Engineer: The target is a HEAT repeat-containing protein from Sphingomonadales.

Target sequence: MASVKFKLVIEVDGAECFNEELGSECVSGLTGRLQDIEENKDLFGYLAQCASSEVRTDIAYKDNLNEETVELLSQDASIEVRRRLCGQTPFREWASTELLLEYIGADIECAKTIAGSVGDYNNADANKVAIELCKHSDPDVRNALAGSWGAPKKFVKQLLSDPDASVRASAKRTLD

Starting minibinder: MDDEDSVTLEFYDFDPDDFEESLQEQFELILKLYLKYNGKPKIYSVILNSKDGIKGKLIMEVED

The predicted pose of the binder on its target:
């Protein structure tokens, strides 16, 4: 995996007065300020390979990611990158049913994000995903599904009988 | 001036009062240079020169 470092050098009248490597926080700030436009898709793809997970998390926020970049970030070693990505539009348009099920099993925060907007995952079978979300052991995940206006209503109705009182209340609110 | 292992892009009439915005632009340009040359050079530089003798150099080095 290629990695890079950035240095800023300032000279005044030919004399070097500043020479420092830019830290990950600074590079992350620069990355976050890149315009989120189609013309920057290749830049985002490059930065998605940065050694800093903070930078990769900033790229996961972008709407203008090509499919290769989304796929790369979807398998990122950092859970924070995957948590950021899984709720963003490029991922929601691309992710398969099988990938969503993997995310749901791997991380509660990803599961809550997916549950809350399950109907917005346009390359996946919302019914299959909702079946697994209804069976999730964590009531906060089931609660997120119960509060999801886009979820298939049969599953929200099923949660009216959930053992957790907060889940039942959320299902009632969504169906009213 | 470019050689086989480095690429440099240099600008003049840089206004130091715009430094933060200029650093952002250097960052974007240096990444574009990397992409343009398919990552082959090891050192990329974007240099801004002011009338007041201030030179800001953003340098990106590819690590093995």
């Amino acid at each position: 995996m290629a990695s890079v470092k950035f240095k800023l050098v300032i000279e005044v009248d030919g004399a070097e007065c500043f020479n420092e490597e830019l830290g990950s926080e600074c590079v992350s700030g620069l990355t976050g300020r890149l315009q989120d436009i189609e013309e920057n898709k290749d830049l985002f793809g490059y930065l998605a390979q940065c050694a800093s997970s903070e930078v990769r998390t900033d790229i996961a926020y972008k709407d203008n990611l090509n499919e290769e970049t989304v796929e790369l970030l979807s398998q990122d070693a950092s859970i924070e990158v995957r948590r950021r990505l899984c709720g963003q539009t490029p991922f929601r348009e691309w992710a398969s049913t099988e990938l969503l099920l993997e995310y749901i099993g791997a991380d509660i925060e990803c599961a809550k994000t997916i549950a809350g907007s399950v109907g917005d995952y346009n390359n996946a079978d919302a019914n299959k995903v909702a079946i697994e979300l209804c069976k999730h052991s964590d009531p906060d995940v089931r609660n997120a599904l119960a509060g999801s206006w886009g979820a298939p209503k049969k599953f929200v109705k099923q949660l009216l009988s959930d053992p957790d009182a907060s889940v039942r209340a959320s299902a009632k609110r969504t169906l009213d | 001036m470019d050689d086989e292992d480095s690429v440099t892009l240099e600008f003049y009439d840089f206004d130091p009062d715009d430094f933060e915005e200029s650093l952002q632009e250097q960052f974007e340009l240096i990444l574009k240079l990397y992409l343009k040359y398919n990552g082959k050079p090891k050192i990329y530089s974007v240099i801004l020169n002011s009338k007041d003798g201030i030179k800001g150099k953003l340098i990106m080095e590819v690590e093995d």

Analyst: All structures and binding outcomes here are predictions, with no experiment behind them.

Engineer: The first mutant is K57E. On the binder's third strand, Lys57 touches target Val9, shares a backbone hydrogen bond with it, and forms a salt bridge with target Glu11. What happens?

Analyst: Predicted affinity holds about level, and the baseline stays. Glu57 keeps only the backbone bond, suggesting the salt bridge is dispensable.

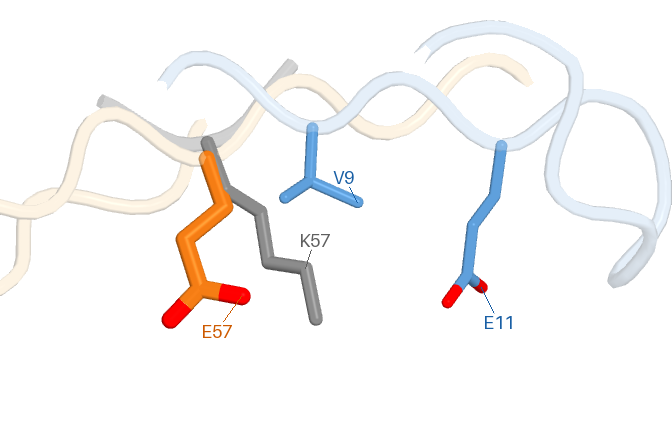
K57E beside target Val9 and Glu11, with the old side chain gray, the new one orange and target residues blue. Throughout, dashed lines are the polar contacts of just the one model drawn; some don't hold up in repeat predictions, and the text doesn't count them.

Engineer: And Q24T, in the binder's first helix? Gln24 touches target Leu30 and Arg33 and hydrogen-bonds to that leucine's backbone.

Analyst: Predicted affinity rises, so Q24T joins the baseline. Thr24 rests against target Arg33 and hydrogen-bonds to it instead. A short hydroxyl side chain may suit that polar neighbor better.

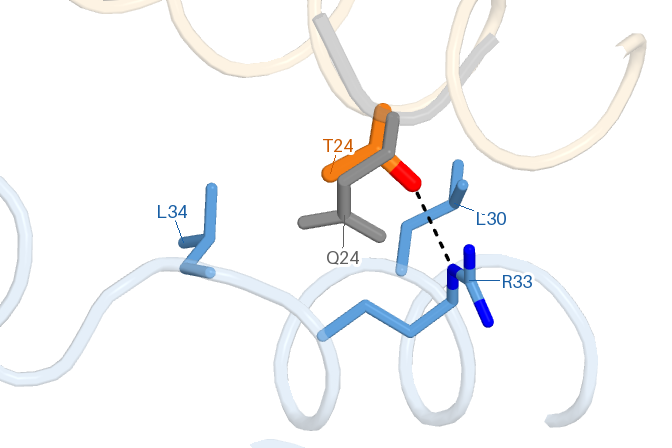
Q24T with target Leu30, Arg33 and Leu34.

Engineer: What about L58M? This strand leucine lies against target Phe6.

Analyst: There is little change in predicted affinity, so leucine stays. Met58 only grazes the target, though new helix contacts may offset the losses.

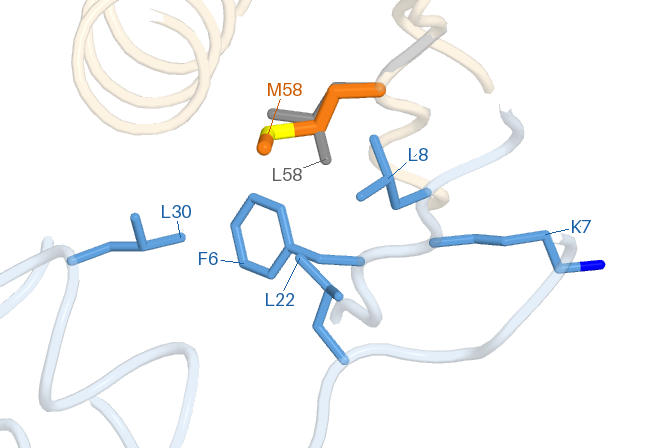
L58M with target Phe6, Leu8, Leu22 and Leu30.

Engineer: Next, L31Y with K57Q. Binder Leu31, on the helix, meets target Tyr46 and Leu47, while binder Lys57 pairs with target Val9's backbone.

Analyst: Predicted affinity falls sharply. Gln57 keeps the pairing and Tyr31 adds target Phe6 and Leu43, but binder Phe19, Lys32 and Leu35 lose contacts. Tyrosine's bulk may displace the helix, though neither mutation is isolated.

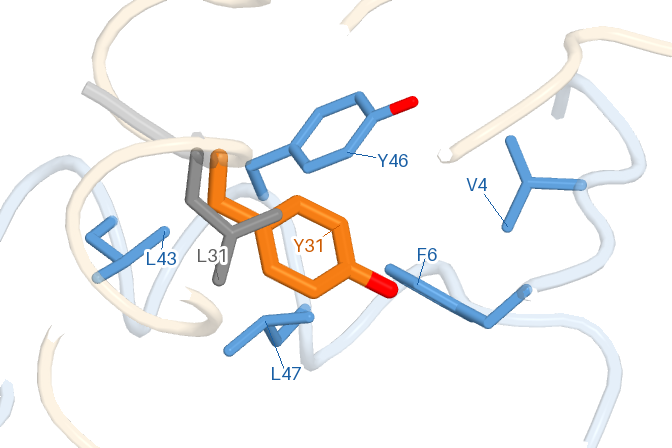
L31Y with target Phe6, Leu43, Tyr46 and Leu47.

Engineer: K55W? On the strand, Lys55 leans on target Glu11 and bonds to its backbone.

Analyst: That brings a large fall in predicted affinity. Trp55 keeps both contacts and adds a hydrogen bond to that glutamate, while binder Thr24 loses its bond to target Arg33. The contacts hardly explain so large a drop.

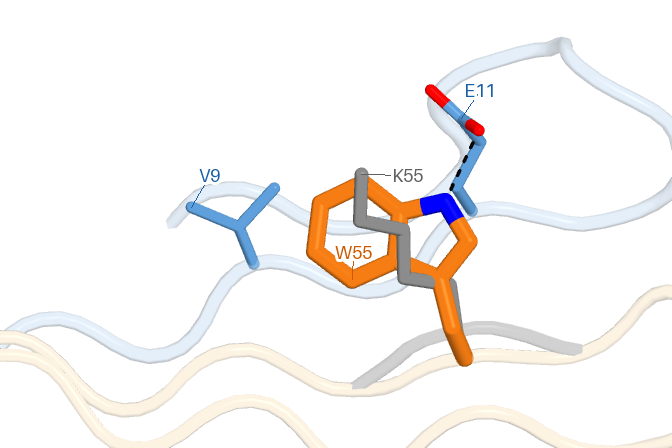
K55W with target Val9 and Glu11.

Engineer: How about L23Q with M60L? Helix residue Leu23 touches target Leu8 and Leu30; strand residue Met60 touches target Val4, Phe6 and Tyr46.

Analyst: Predicted affinity is much the same, and neither is kept. Gln23 only skims the two leucines, and Leu60 loses the tyrosine. New contacts from binder Glu20, Leu31 and Tyr34 may compensate.

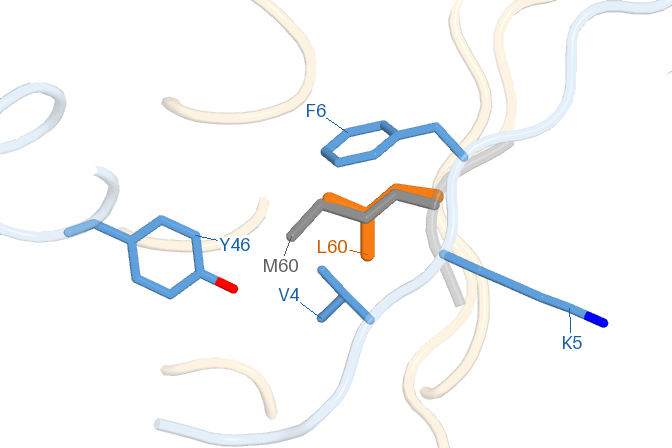
M60L with target Val4, Phe6 and Tyr46.

Engineer: K32D changes a helix lysine that rests on target Leu43. The result?

Analyst: Predicted affinity falls. Asp32 scarcely reaches that leucine, probably because it lacks lysine's long hydrocarbon stem.

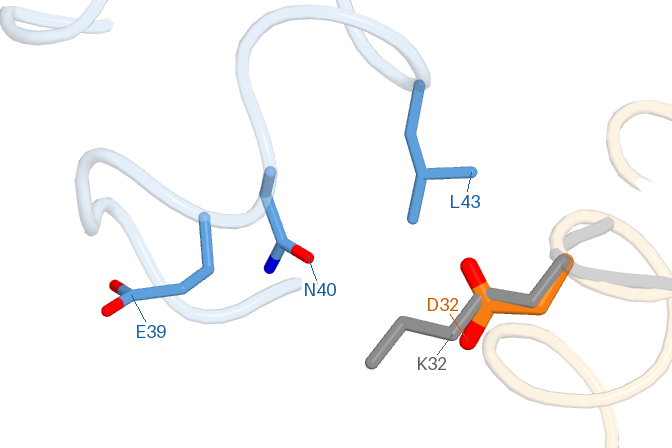
K32D with target Glu39, Asn40 and Leu43.

Engineer: And L31M with I59P? Binder Leu31 meets target Tyr46 and Leu47; strand residue Ile59 touches target Lys7 and bonds to its backbone.

Analyst: Predicted affinity falls steeply, and no reliable bound arrangement emerges. Proline lacks a backbone NH and could disrupt strand pairing, but Met31 may contribute too.

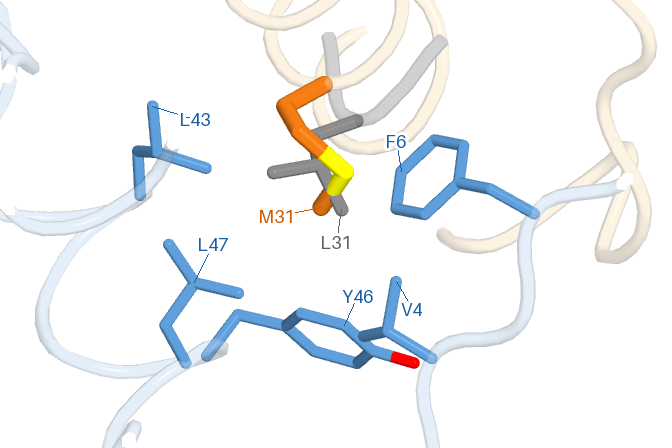
L31M with target Phe6, Leu43, Tyr46 and Leu47.

Engineer: F27L? The binder's helix places Phe27 among target Phe6, Val27, Leu30, Leu34 and Leu47.

Analyst: The fall in predicted affinity is large. Leu27 reaches only target Phe6, Leu30 and Thr31, and packing loosens farther along the helix. Leucine seems too small for this hydrophobic pocket.

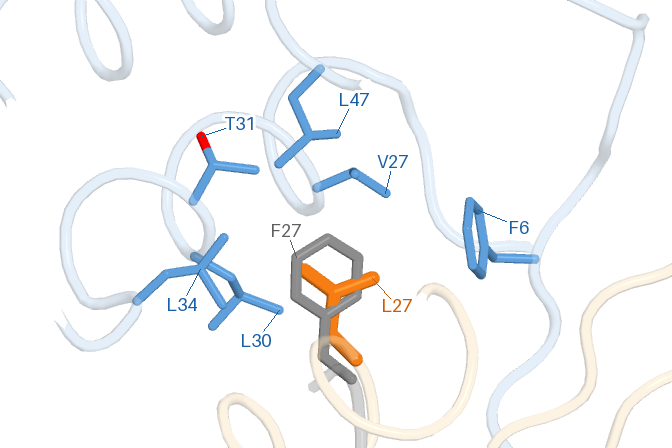
F27L with target Phe6, Val27, Leu30, Thr31, Leu34 and Leu47.

Engineer: What of E28L, next door? Binder Glu28 lies against target Leu34.

Analyst: Predicted affinity falls a long way. Leu28 keeps that contact, while contacts elsewhere are both gained and lost, leaving the cause unclear.

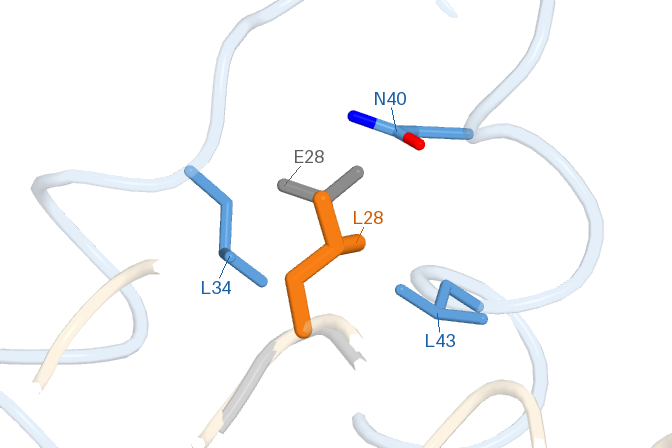
E28L with target Leu34, Asn40 and Leu43.

Engineer: Now L23M with F27V. Binder Leu23 touches target Leu8 and Leu30, and binder Phe27 occupies that pocket.

Analyst: Predicted affinity falls heavily, and the binder cannot be placed with confidence. Valine probably underfills the pocket, consistent with F27L, although Met23's share is unknown.

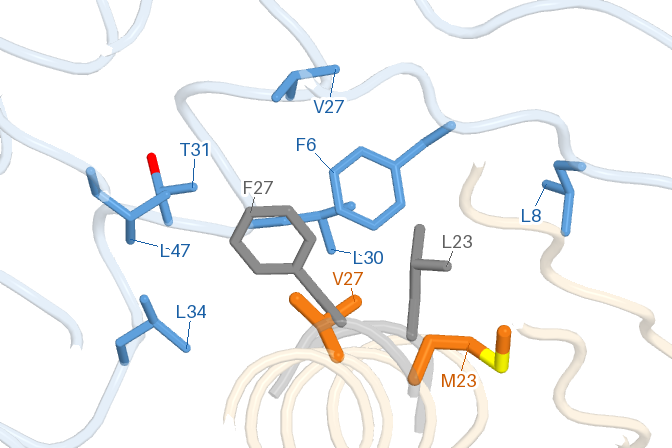
F27V and L23M with target Phe6, Leu8, Val27, Leu30, Leu34 and Leu47.

Engineer: I30F? On the helix, Ile30 just brushes target Phe6.

Analyst: This mutant's predicted affinity falls sharply. There is no dependable complex to inspect, but the ring may be too bulky here.

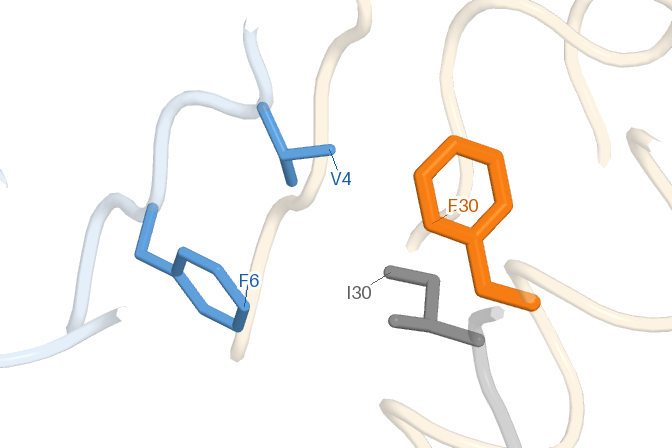
I30F with target Val4 and Phe6.

Engineer: And D52Q, in a binder loop, where Asp52 grazes target Asp13?

Analyst: Predicted affinity hardly moves, so the baseline stands. Gln52 makes equally faint contact, which suggests this side chain matters little.

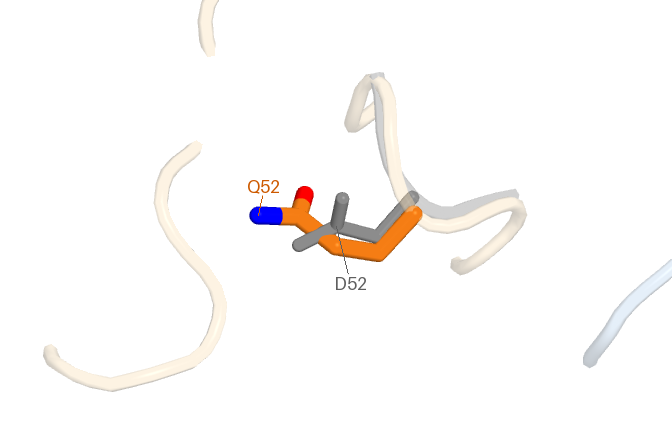
D52Q, with no target residue near enough to draw.

Engineer: What about E63Y? Loop residue Glu63 touches target Ser3 and Lys5 and bonds to the serine's backbone.

Analyst: Predicted affinity is essentially unchanged, and glutamate stays. Tyr63 retains those contacts and adds target Val4, but extra packing at this edge apparently buys little.

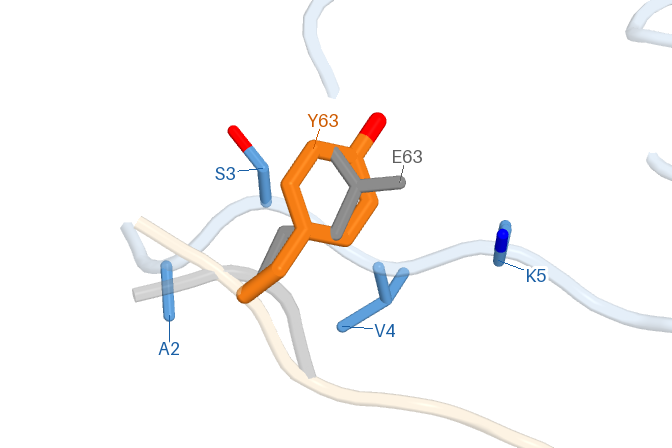
E63Y with target Ser3, Val4 and Lys5.

Engineer: L35N with M60Q? Helix residue Leu35 meets target Asp42 and Leu43; binder Met60 meets target Val4, Phe6 and Tyr46.

Analyst: Predicted affinity falls far below the baseline, with no trustworthy placement of the binder. Both mutations bring polar amides to largely hydrophobic surface, so either could be responsible.

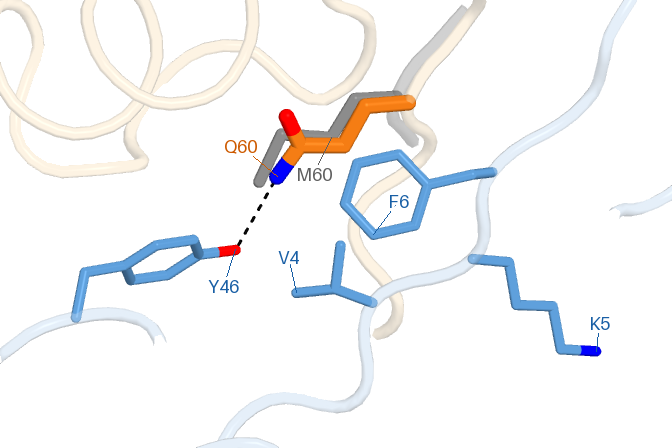
M60Q with target Val4, Phe6 and Tyr46.

Engineer: How does G56M with M60L fare? On the strand, Gly56 scarcely contacts target Val9, and Met60 touches target Val4, Phe6 and Tyr46.

Analyst: Predicted affinity rises, and both enter the baseline. Met56 reaches target Leu8, while Leu60 keeps target Val4 and Phe6. Added hydrophobic packing at position 56 is a plausible reason, but neither mutation appears alone, so the credit belongs to the pair.

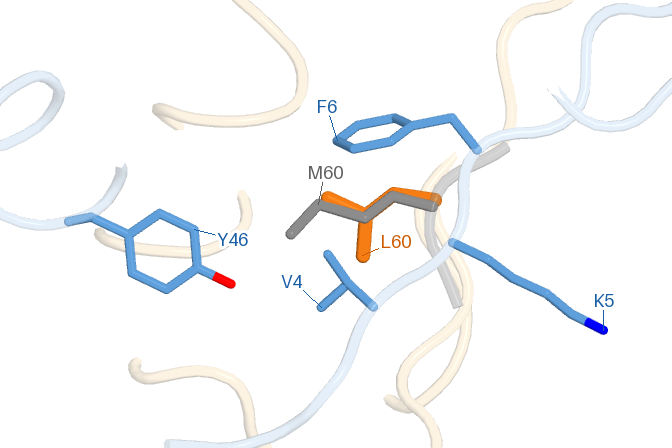
M60L with target Val4, Lys5, Phe6 and Tyr46.

Engineer: And Y34V? On the binder's helix, Tyr34 touches target Val4 and Tyr46.

Analyst: It gives a rise in predicted affinity and is carried forward. Val34 keeps target Tyr46, binder Phe27 gains target Thr31 and Leu47, and binder Lys32 regains target Leu43. The smaller side chain may let the helix settle better.

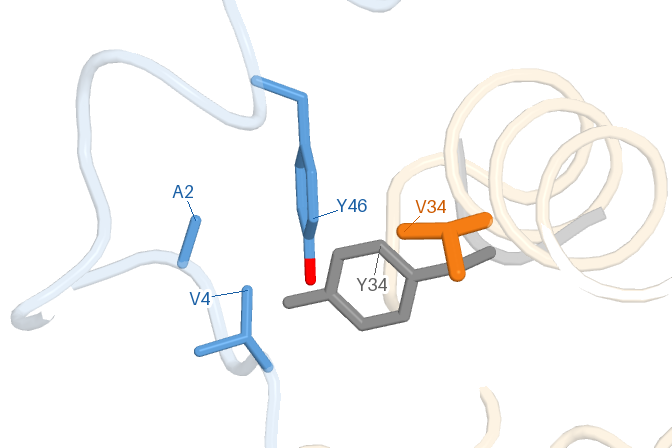
Y34V with target Ala2, Val4 and Tyr46.

Engineer: Which design is best overall?

Analyst: The one carrying Q24T, Y34V, G56M and M60L, whose predicted affinity is far above the start's.

Final sequence: MDDEDSVTLEFYDFDPDDFEESLTEQFELILKLVLKYNGKPKIYSVILNSKDGIKMKLILEVED

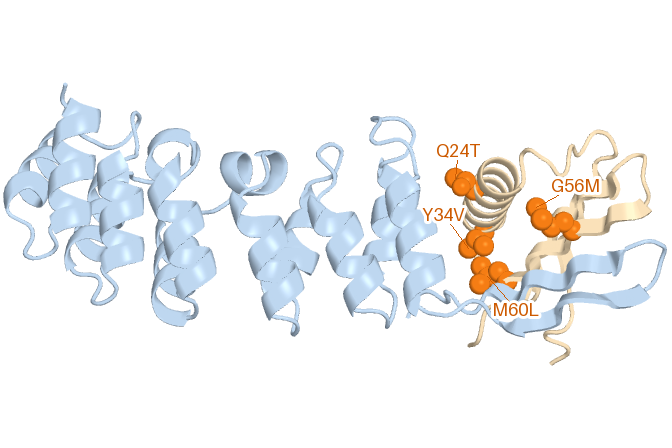
The final complex, with the target pale blue, the binder pale orange and the changed side chains as orange spheres.

Engineer: So what does this target want from a binder?

Analyst: The predictions favor a paired strand beside a helix with a hydrophobic face. Binder positions 53, 55, 57 and 59 form backbone bonds with target Asp13, Glu11, Val9 and Lys7. Nonpolar side chains at binder positions 56, 58 and 60 cover target Leu8, Phe6 and Val4.

On the binder's helix, they favor the large ring of Phe27 in the pocket, with aliphatic Ile30, Leu31 and Leu35 and a compact Val34 toward target Phe6, Leu43, Tyr46 and Leu47. Binder Thr24 supplies a small polar partner for target Arg33, and binder Lys32 has the length to reach target Leu43.

They disfavor shrinking binder Phe27, or placing phenylalanine at 30, tryptophan at 55, leucine at 28 or aspartate at 32. Proline in the strand, replacements for Leu31, and amides at 35 and 60 also look risky, though that evidence comes only from double mutants.